A tryptophan on one of the target's helices lies against a binder proline, in a site where hydrophobic side chains mingle with small polar ones. The target is the probable Fe(2+)-trafficking protein of Legionella pneumophila, and the binder is a nanobody. All the complexes here are computed models, and every binding outcome is predicted from them rather than measured.

Target sequence: MSRTVFCCKLKQEAEGLEKQPFPGELGKKVFNEVSKQAWNMWLSHQTMLINEYRLNLIEARAREFLKEEMQKYFFGEGSEKPSGYKEIK

Starting nanobody: EVQLVESGGGLVQPGGSLTLSCAASGSTSDIDIMAWYRQAPGKKRELVAGIRINGNPFYMDSVKGRFTISRDNAKNSVYLQMNSLRAEDTAVYYCTAMTPGFLFSPKGLYWGQGTLVTVSS

Co-folded model of the target and the binder:
């Protein structure tokens, strides 16, 4: 029996991931709120970003960009970036 | 823990072809990306090509059209077919494996020992 989550991206109940995709609080949030389908959609999107921007994954700047894009992809309310906002993260 | 073993390096003439192989062993269930990097003498290590578990590849511009990356998930292996080799392709080629955690810390990145490719007459 596969597990079911309410997928924040698809806005419906869908098959969840089999395990937490990466450690930490964000990985836990993705495990609980993102379906297998939406996760695979993100991975395809990520590959497009790597190709489009010629990202070198071992560079901190590339990883930071992809982390921000992932959070927007799943949890953003249509924002591309926080406007003028700066707080402790 | 993941261990990576490269093979297929060697001496080849300009215009020739070579296939690199890399097999992953150990705790491989979370590997998402397998990729090749290379380091020529006096240069920084650079990304050559990578491929995701679903088969989606990406390449640096200078090898696109000449190199093809492929992956056998049942064998946890990645292959780099290198065609139309040039002297500037001479380098040590390193296999890497990345989990999704790599975006959030270096703990999700594993390296092989490297295999030498020499393109010379």
């Amino acid at each position: 029996m596969s597990r079911t989550v309410f997928c924040c991206k698809l806005k419906q109940e869908a098959e969840g991931l089999e395990k937490q995709p990466f450690p930490g609080e964000l990985g836990k949030k993705v495990f609980n709120e993102v379906s297998k389908q939406a996760w695979n959609m993100w991975l395809s999107h990520q590959t497009m970003l790597i190709n489009e921007y010629r990202l070198n994954l071992i560079e901190a700047r590339a990883r930071e960009f992809l982390k921000e894009e992932m959070q927007k992809y799943f949890f953003g309310e249509g924002s591309e970036k926080p406007s003028g906002y700066k707080e402790i993260k | 823990e993941v261990q990576l073993v490269e093979s297929g390096g060697g001496l080849v003439q300009p215009g020739g072809s070579l296939t690199l192989s890399c097999a992953a062993s150990g705790s491989t269930s979370d590997i998402d990306i397998m990729a090749w990097y290379r380091q020529a003498p006096g240069k920084k290590r650079e990304l050559v090509a990578g491929i995701r578990i679903n088969g989606n590849p990406f390449y640096m511009d200078s090898v696109k059209g000449r190199f093809t990356i492929s992956r056998d998930n049942a064998k946890n292996s990645v292959y780099l077919q290198m065609n139309s080799l040039r002297a500037e392709d001479t380098a040590v080629y390193y296999c890497t494996a990345m989990t999704p955690g790599f975006l959030f810390s270096p703990k999700g990145l594993y390296w092989g020992q490297g295999t030498l490719v020499t393109v010379s007459s």

Numbering runs sequentially along each chain, with no antibody scheme. At the start, the binder's CDR3 puts Pro100 on that tryptophan, Trp39, and spreads Met98, Phe102, Leu103 and Phe104 over largely nonpolar surface. CDR2 follows the target helix from Leu43 to Ile50, while binder Asp30 and Asp61 form salt bridges with target Lys19 and Arg54. Each variant is built on, and compared with, the best design so far, called the parent.

## Gly101Ser in CDR3

Gly101Ser, placed in the parent, seems inconsequential for predicted binding. The glycine only brushes target Phe22, and serine adds equally faint contact with neighboring Pro21 and Pro23. There appears to be room for a side chain, but these rings offer a hydroxyl little. Glycine stays.

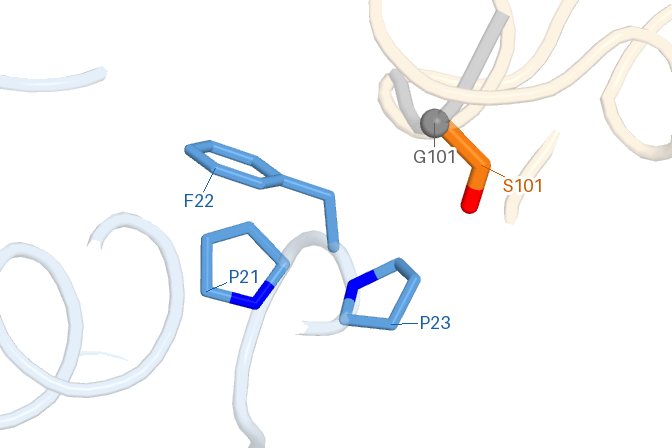
Gly101Ser, with the old residue in gray, the new in orange, and target Pro21, Phe22 and Pro23 in blue. Dashes in these pictures mark polar contacts in a single prediction; the text follows the consensus of the predictions, so the two can differ.

## Ser29Gln in CDR1

With Ser29Gln, the modeled complex seems about as tightly bound as before. Serine hydrogen-bonds to target Lys19, whereas the longer glutamine finds no lasting partner. That bond is apparently worth little, perhaps because binder Asp30 already engages the lysine. The parent is unchanged.

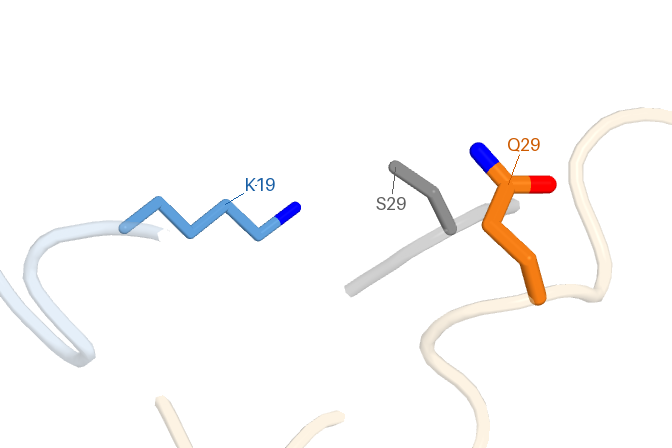
Ser29Gln beside target Lys19.

## Pro57Asn in CDR2

The complex bearing Pro57Asn is predicted to be tighter than the parent's. Proline merely grazes target Thr47 and Asn51, while asparagine makes a backbone hydrogen bond to Asn51. Next door, binder Asn56 gains a bond to target Ser44. Proline restricts the backbone and lacks an amide hydrogen, so removing it plausibly lets this stretch settle against the helix. The replacement is carried forward.

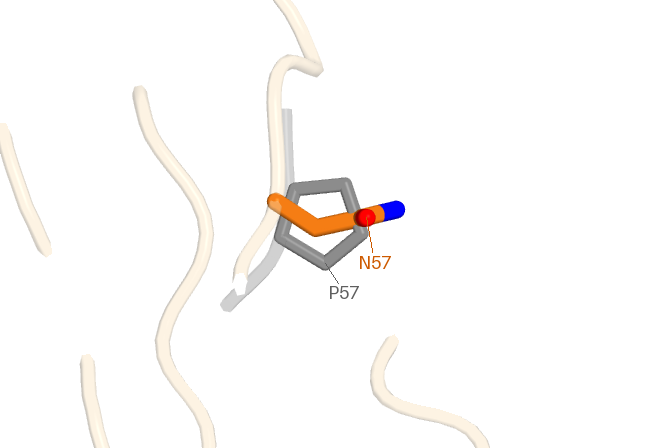
Pro57Asn, with no target residue near enough to be drawn.

## Positions 59, 100 and 102

Carrying Tyr59Ile, Pro100Asp and Phe102Arg, the binder is predicted to fall far short of the parent. In the parent, CDR2's Tyr59 skims target Asn51, Pro100 rests on target Trp39, and Phe102 lies against target Leu57, Ile58 and Arg63. The variant cannot be placed reliably, so its contacts are unknown. Putting two charges into nonpolar CDR3 contacts is a likely problem, though no single replacement can be blamed. None is kept.

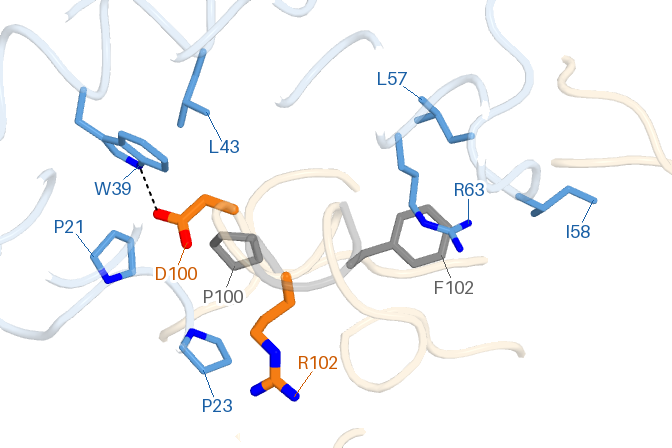
Phe102Arg and Pro100Asp with target Pro21, Pro23, Trp39, Leu43, Leu57, Ile58 and Arg63.

## Asp32Arg in CDR1

Variant Asp32Arg is predicted to lower affinity sharply. The aspartate has only glancing contact with target Leu43, and the arginine variant yields no trustworthy arrangement of the complex. A long cation may be hard to accommodate beside that leucine, but there are no contacts to confirm it. Aspartate remains.

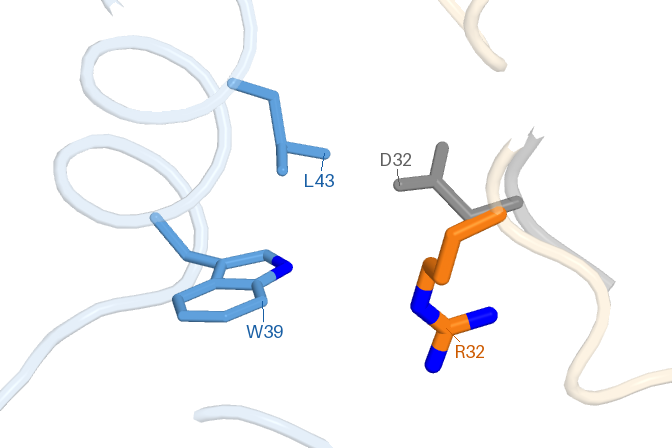
Asp32Arg laid onto the parent's pose, with target Trp39 and Leu43.

## Arg52Asn in CDR2

In the parent, Arg52Asn appears favorable to predicted binding. Arginine leans on target Leu43 and hydrogen-bonds to Gln46; asparagine instead bonds to the target's Leu43 backbone and to Thr47. Binder Asn54 also gains a bond to target Asn40. A short amide seems to suit this helix, even though binder Asn56 and Leu103 lose their bonds to target Ser44 and Lys67, and Phe104 leaves target Met70. This becomes the parent.

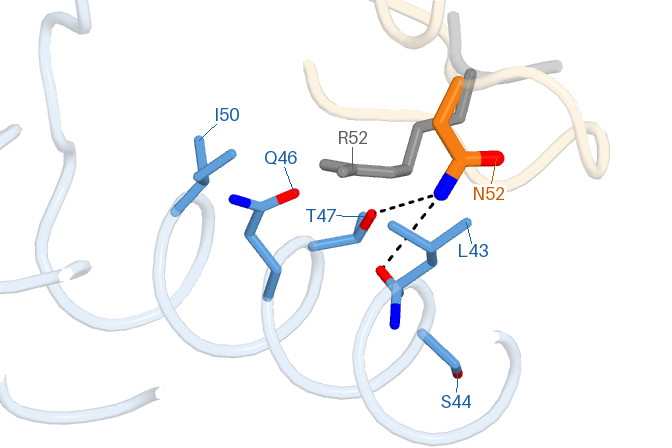
Arg52Asn facing target Leu43, Ser44, Gln46, Thr47 and Ile50.

## Asp32Ile in CDR1

With Asp32Ile, predicted binding is essentially unchanged. Isoleucine sits against target Leu43, which aspartate hardly reaches. Binder Ile53 joins it there, Arg45 meets target Ile58, and Tyr37 bonds to the target's Leu57 backbone. These gains may be offset by the loss of Asn54's bond to target Asn40 and Phe102's contact with target Ile58. The parent stands.

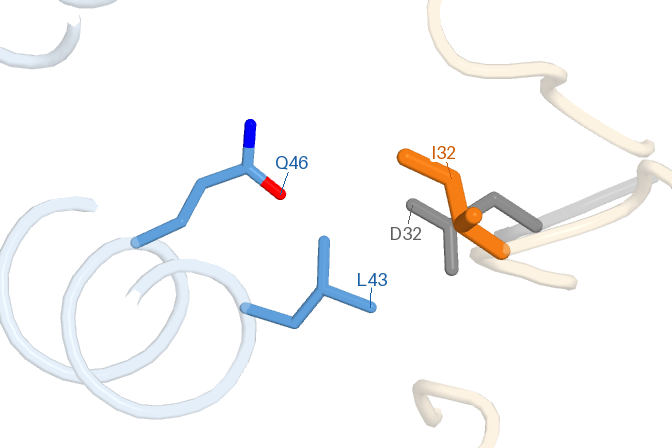
Asp32Ile beside target Leu43 and Gln46.

## Tyr59Asn in CDR2

The complex bearing Tyr59Asn is expected to be looser than the parent's. Both side chains only skim target Asn51, and binder Asn56 even regains its bond to target Ser44, so the contacts do not explain the loss. Tyrosine may help support the nanobody's own structure, and it is retained.

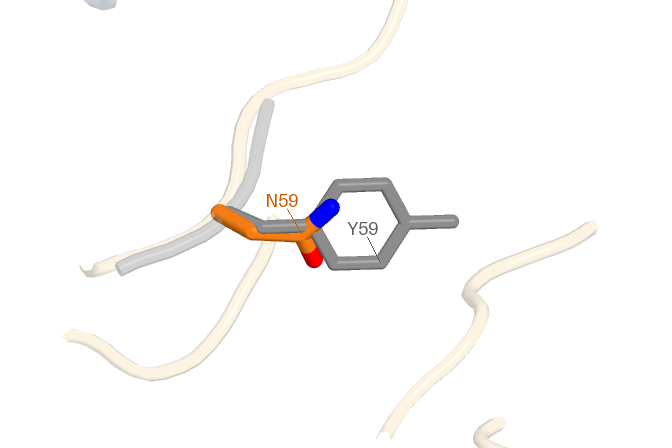
Tyr59Asn, with no target residue within drawing range.

## Asn52His in CDR2

The binder carrying Asn52His greatly underperforms the parent in predicted binding. Histidine keeps the bonds to the target's Leu43 backbone and Thr47, adding packing on Leu43 and a bond to Gln46. Elsewhere, however, binder Tyr37 and Asn54 lose their bonds to target Asn56 and Asn40, and the binder's own Asn56 comes off target Ser44. The rigid ring may win its local contacts by displacing the wider interface. Asparagine stays.

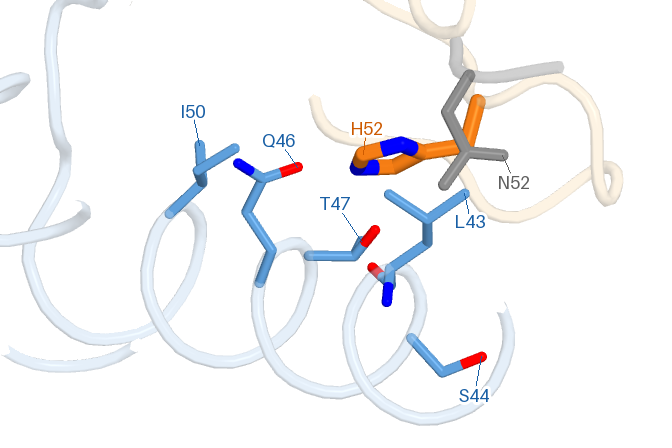
Asn52His facing target Leu43, Ser44, Gln46, Thr47 and Ile50.

## Asp32Asn in CDR1

Variant Asp32Asn is computed to lower affinity. The neutral amide lies more closely against target Leu43 than aspartate does, and binder Phe104 recovers target Met70. Neither change accounts for the decline, but simply removing the charge here evidently brings no benefit. The replacement is dropped.

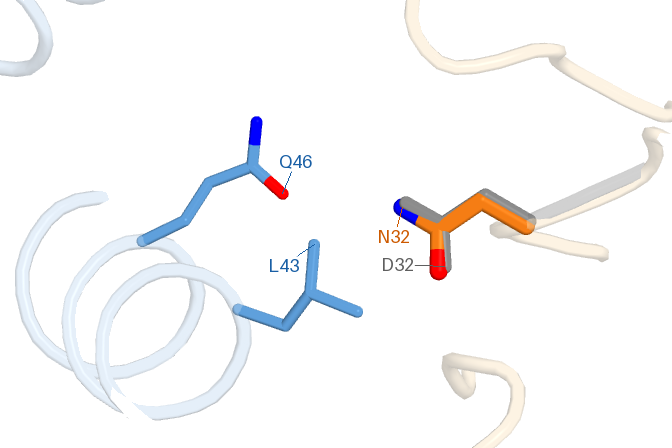
Asp32Asn next to target Leu43 and Gln46.

## Phe104Leu in CDR3

Phe104Leu seems to make little difference to predicted binding. Phenylalanine touches target Phe22, Leu26 and Lys67, and leucine keeps all but Leu26. Binder Tyr37 gains a bond to the target's Leu57 backbone, while Phe102 and Leu103 let go of target Ile58 and Arg63, respectively. Nonpolar bulk may matter more here than aromaticity. The parent keeps phenylalanine.

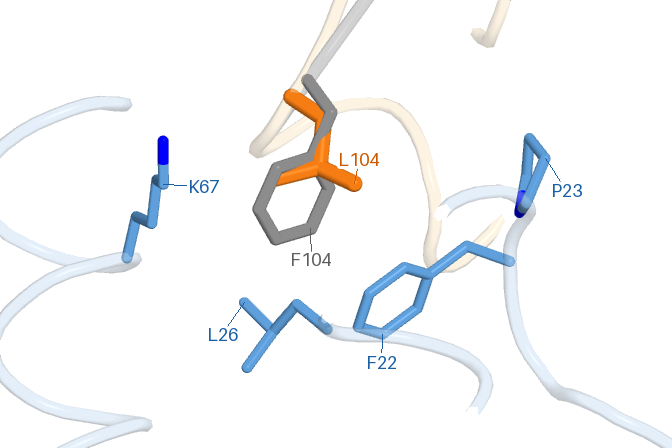
Phe104Leu among target Phe22, Pro23, Leu26 and Lys67.

## Phe102Asp in CDR3

With Phe102Asp, the modeled complex seems much more loosely bound. The ring spans target Leu57, Ile58 and Arg63, whereas aspartate scarcely reaches the arginine and forms no salt bridge. Binder Asp61 also loses packing on target Arg54, Phe104 trades target Leu26 for Met70, and Asn52 gains packing on target Thr47. Stripping the hydrophobic cover from this patch probably explains the loss. Phenylalanine is retained.

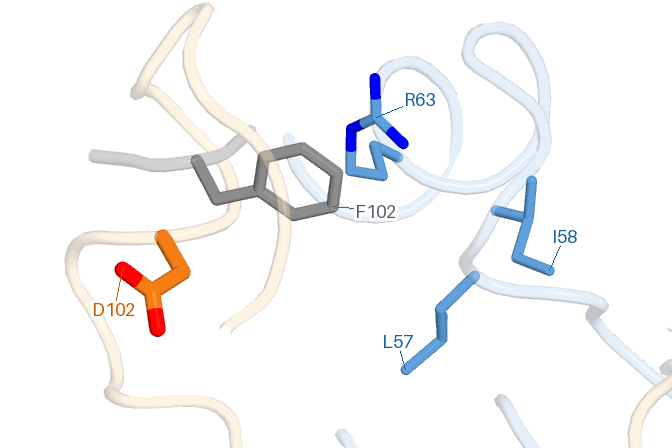
Phe102Asp with target Leu57, Ile58 and Arg63.

## Positions 32, 98 and 102

The complex bearing Asp32Glu, Met98Ile and Phe102Trp is predicted to be looser than the parent's. Glutamate reaches target Leu43, isoleucine preserves methionine's contact with target Leu57, and tryptophan holds target Leu57 and Arg63 while exchanging Ile58 for Leu66. Binder Tyr37 gains bonds to the target backbone at Leu57 and Ile58, and binder Asn56 to target Ser44. These contacts offer no clear cause, and the replacements cannot be judged separately. All are set aside.

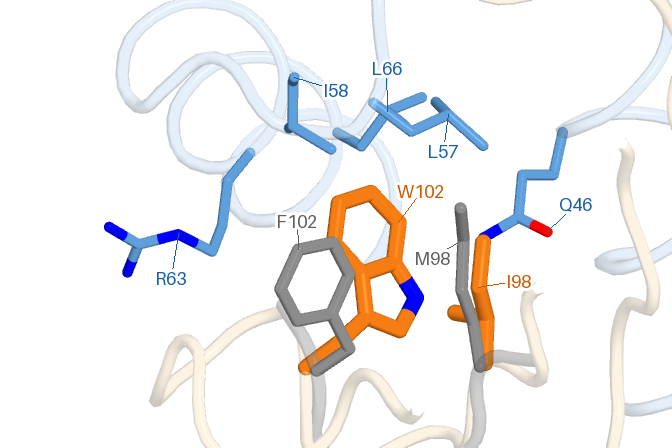
Phe102Trp and Met98Ile with target Gln46, Leu57, Ile58, Arg63 and Leu66.

## Asn56His in CDR2

Carrying Asn56His, the binder is expected to bind less well than the parent. Asparagine rests on target Ser44 and Thr47; histidine does too, and adds a hydrogen bond to the serine. Binder Phe58, though, loses contact with target Thr47, suggesting that the ring disturbs the neighboring fit. The parent is unchanged.

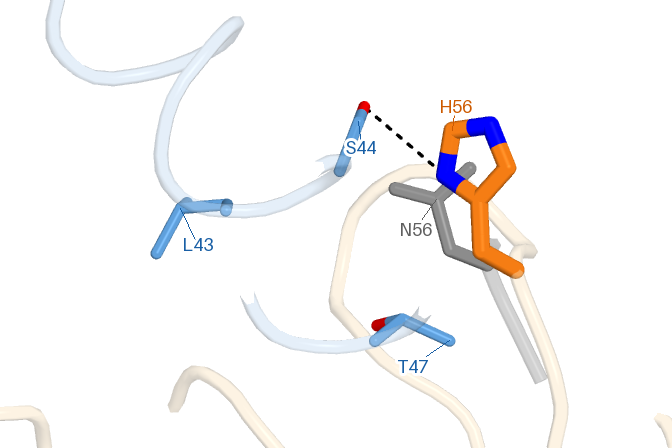
Asn56His against target Leu43, Ser44 and Thr47.

## Gly101Val in CDR3

Variant Gly101Val is predicted to preserve affinity. Glycine brushes target Pro21 and Phe22, while valine makes real contact with Phe22 and Pro23. Binder Asp32 also closes on target Leu43, and binder Asn56 bonds to target Ser44. As with serine, the position seems permissive without rewarding a side chain, so glycine remains.

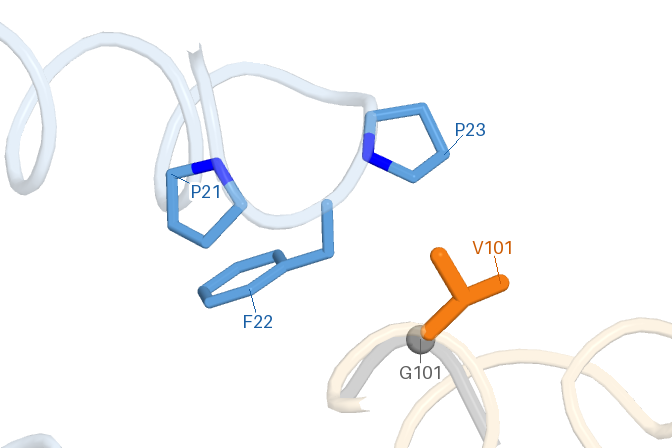
Gly101Val beside target Pro21, Phe22 and Pro23.

## Asn56Ala in CDR2

Placed in the parent, Asn56Ala appears unfavorable to predicted binding. Alanine still touches target Thr47 but gives up asparagine's contact with Ser44. A methyl group is probably too small to cover this turn of the helix, and the replacement is not kept.

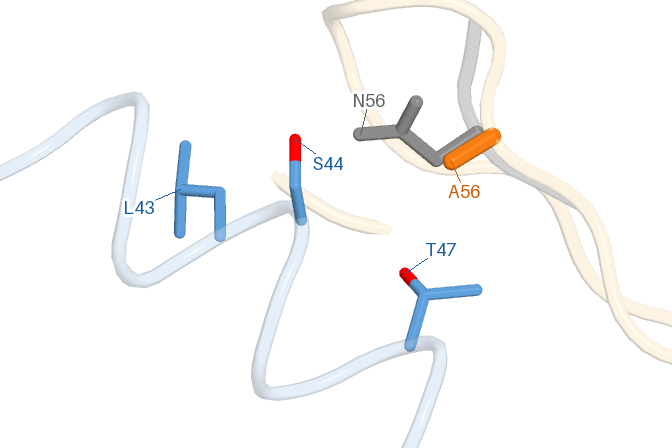
Asn56Ala with target Leu43, Ser44 and Thr47.

## Positions 32, 54 and 109

With Asp32Ile, Asn54Leu and Leu109Ile, one in each CDR, the modeled complex seems more tightly bound. Ile32 and Ile109 turn marginal contacts into packing on target Leu43 and Ile58, respectively, and Leu54 lies against target Asn40 in place of a hydrogen bond. Binder Ile53 also reaches target Leu43, while binder Tyr37 and Asn56 bond to the target's Leu57 backbone and Ser44. In exchange, binder Phe58, Phe102 and Leu103 lose contact with target Thr47, Ile58 and Arg63, respectively.

Broader nonpolar coverage is a plausible reason for the gain. Asp32Ile alone is neutral, so at least one other replacement contributes, possibly in concert with it. All three pass into the new parent.

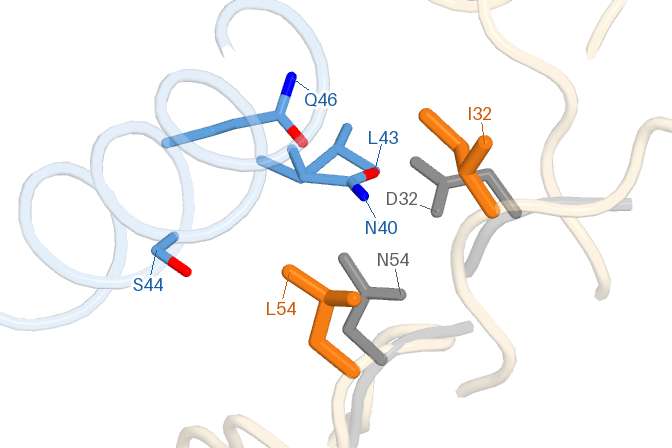
Asn54Leu and Asp32Ile along target Asn40, Leu43, Ser44 and Gln46.

## Asn56Leu in CDR2

The complex bearing Asn56Leu is predicted to be about as tight as the parent's. Leucine forfeits the hydrogen bond to target Ser44 but still covers both Ser44 and Thr47. Taken with alanine and histidine, albeit in an earlier parent, this suggests that size and shape matter more than the bond. Asparagine stays.

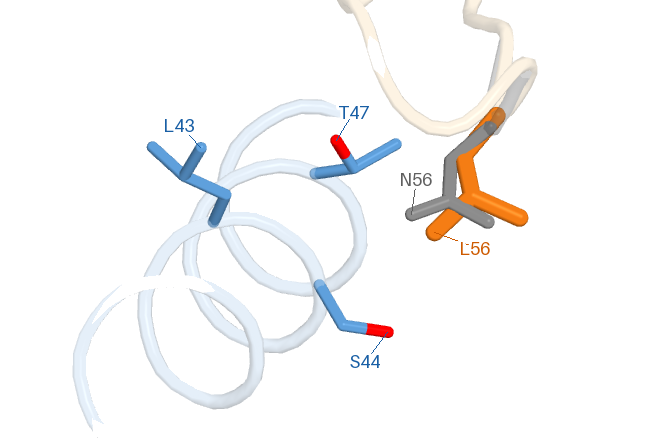
Asn56Leu against target Leu43, Ser44 and Thr47.

## Leu103Asp in CDR3

The binder carrying Leu103Asp underperforms the parent in predicted binding. Leucine nestles against target Leu66 and Met70, while aspartate abandons both for a hydrogen bond to target Gln46. That bond probably cannot repay the lost hydrophobic contact and the cost of desolvating a carboxylate. Leucine is retained.

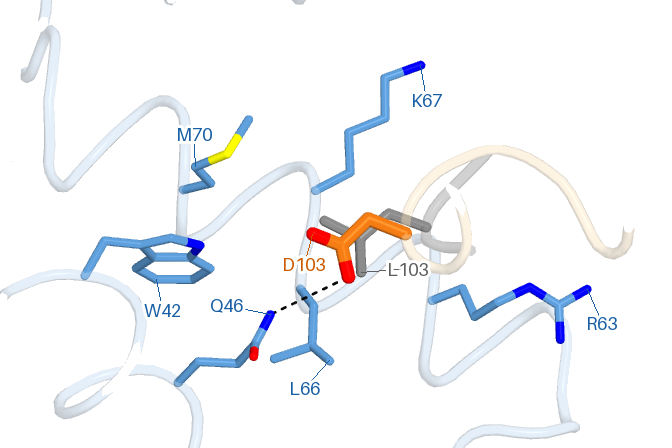
Leu103Asp among target Trp42, Gln46, Arg63, Leu66, Lys67 and Met70.

## What the target wants

The best design of the series carries Asp32Ile, Arg52Asn, Asn54Leu, Pro57Asn and Leu109Ile. Its interface is confidently modeled, and it is predicted to bind far better than the start.

Final nanobody: EVQLVESGGGLVQPGGSLTLSCAASGSTSDIIIMAWYRQAPGKKRELVAGINILGNNFYMDSVKGRFTISRDNAKNSVYLQMNSLRAEDTAVYYCTAMTPGFLFSPKGIYWGQGTLVTVSS

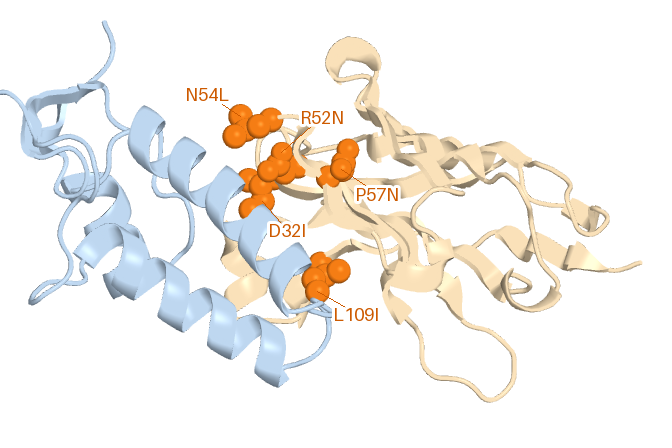
The final complex, with the target in pale blue, the binder in pale orange, and side chains that differ from the start as orange spheres.

The predictions favor a hydrophobic CDR3: Pro100 on target Pro21 and Trp39, Met98 and Phe102 on target Leu57, Leu103 on target Leu66 and Met70, and phenylalanine or leucine at 104 beside target Phe22. Along the target helix from Asn40 to Asn51, they favor a compact asparagine at binder position 52, asparagine over proline at 57, and a medium-sized side chain at 56. Ile32, Leu54 and Ile109 are favored as a set. Framework Tyr37, Arg45 and Trp111 gather around target Ile58, and the salt bridges from binder Asp30 and Asp61 persist, though no variant tests these residues.

Binder positions 29 and 101 tolerate the replacements tried. The predictions disfavor aspartate at 102 or 103, arginine or asparagine at 32, bulky residues at 52, histidine or alanine at 56, and asparagine in place of Tyr59. They lean toward side chains that keep the hydrophobic patches covered and fit the helix closely, and an added contact is no guarantee of a predicted gain.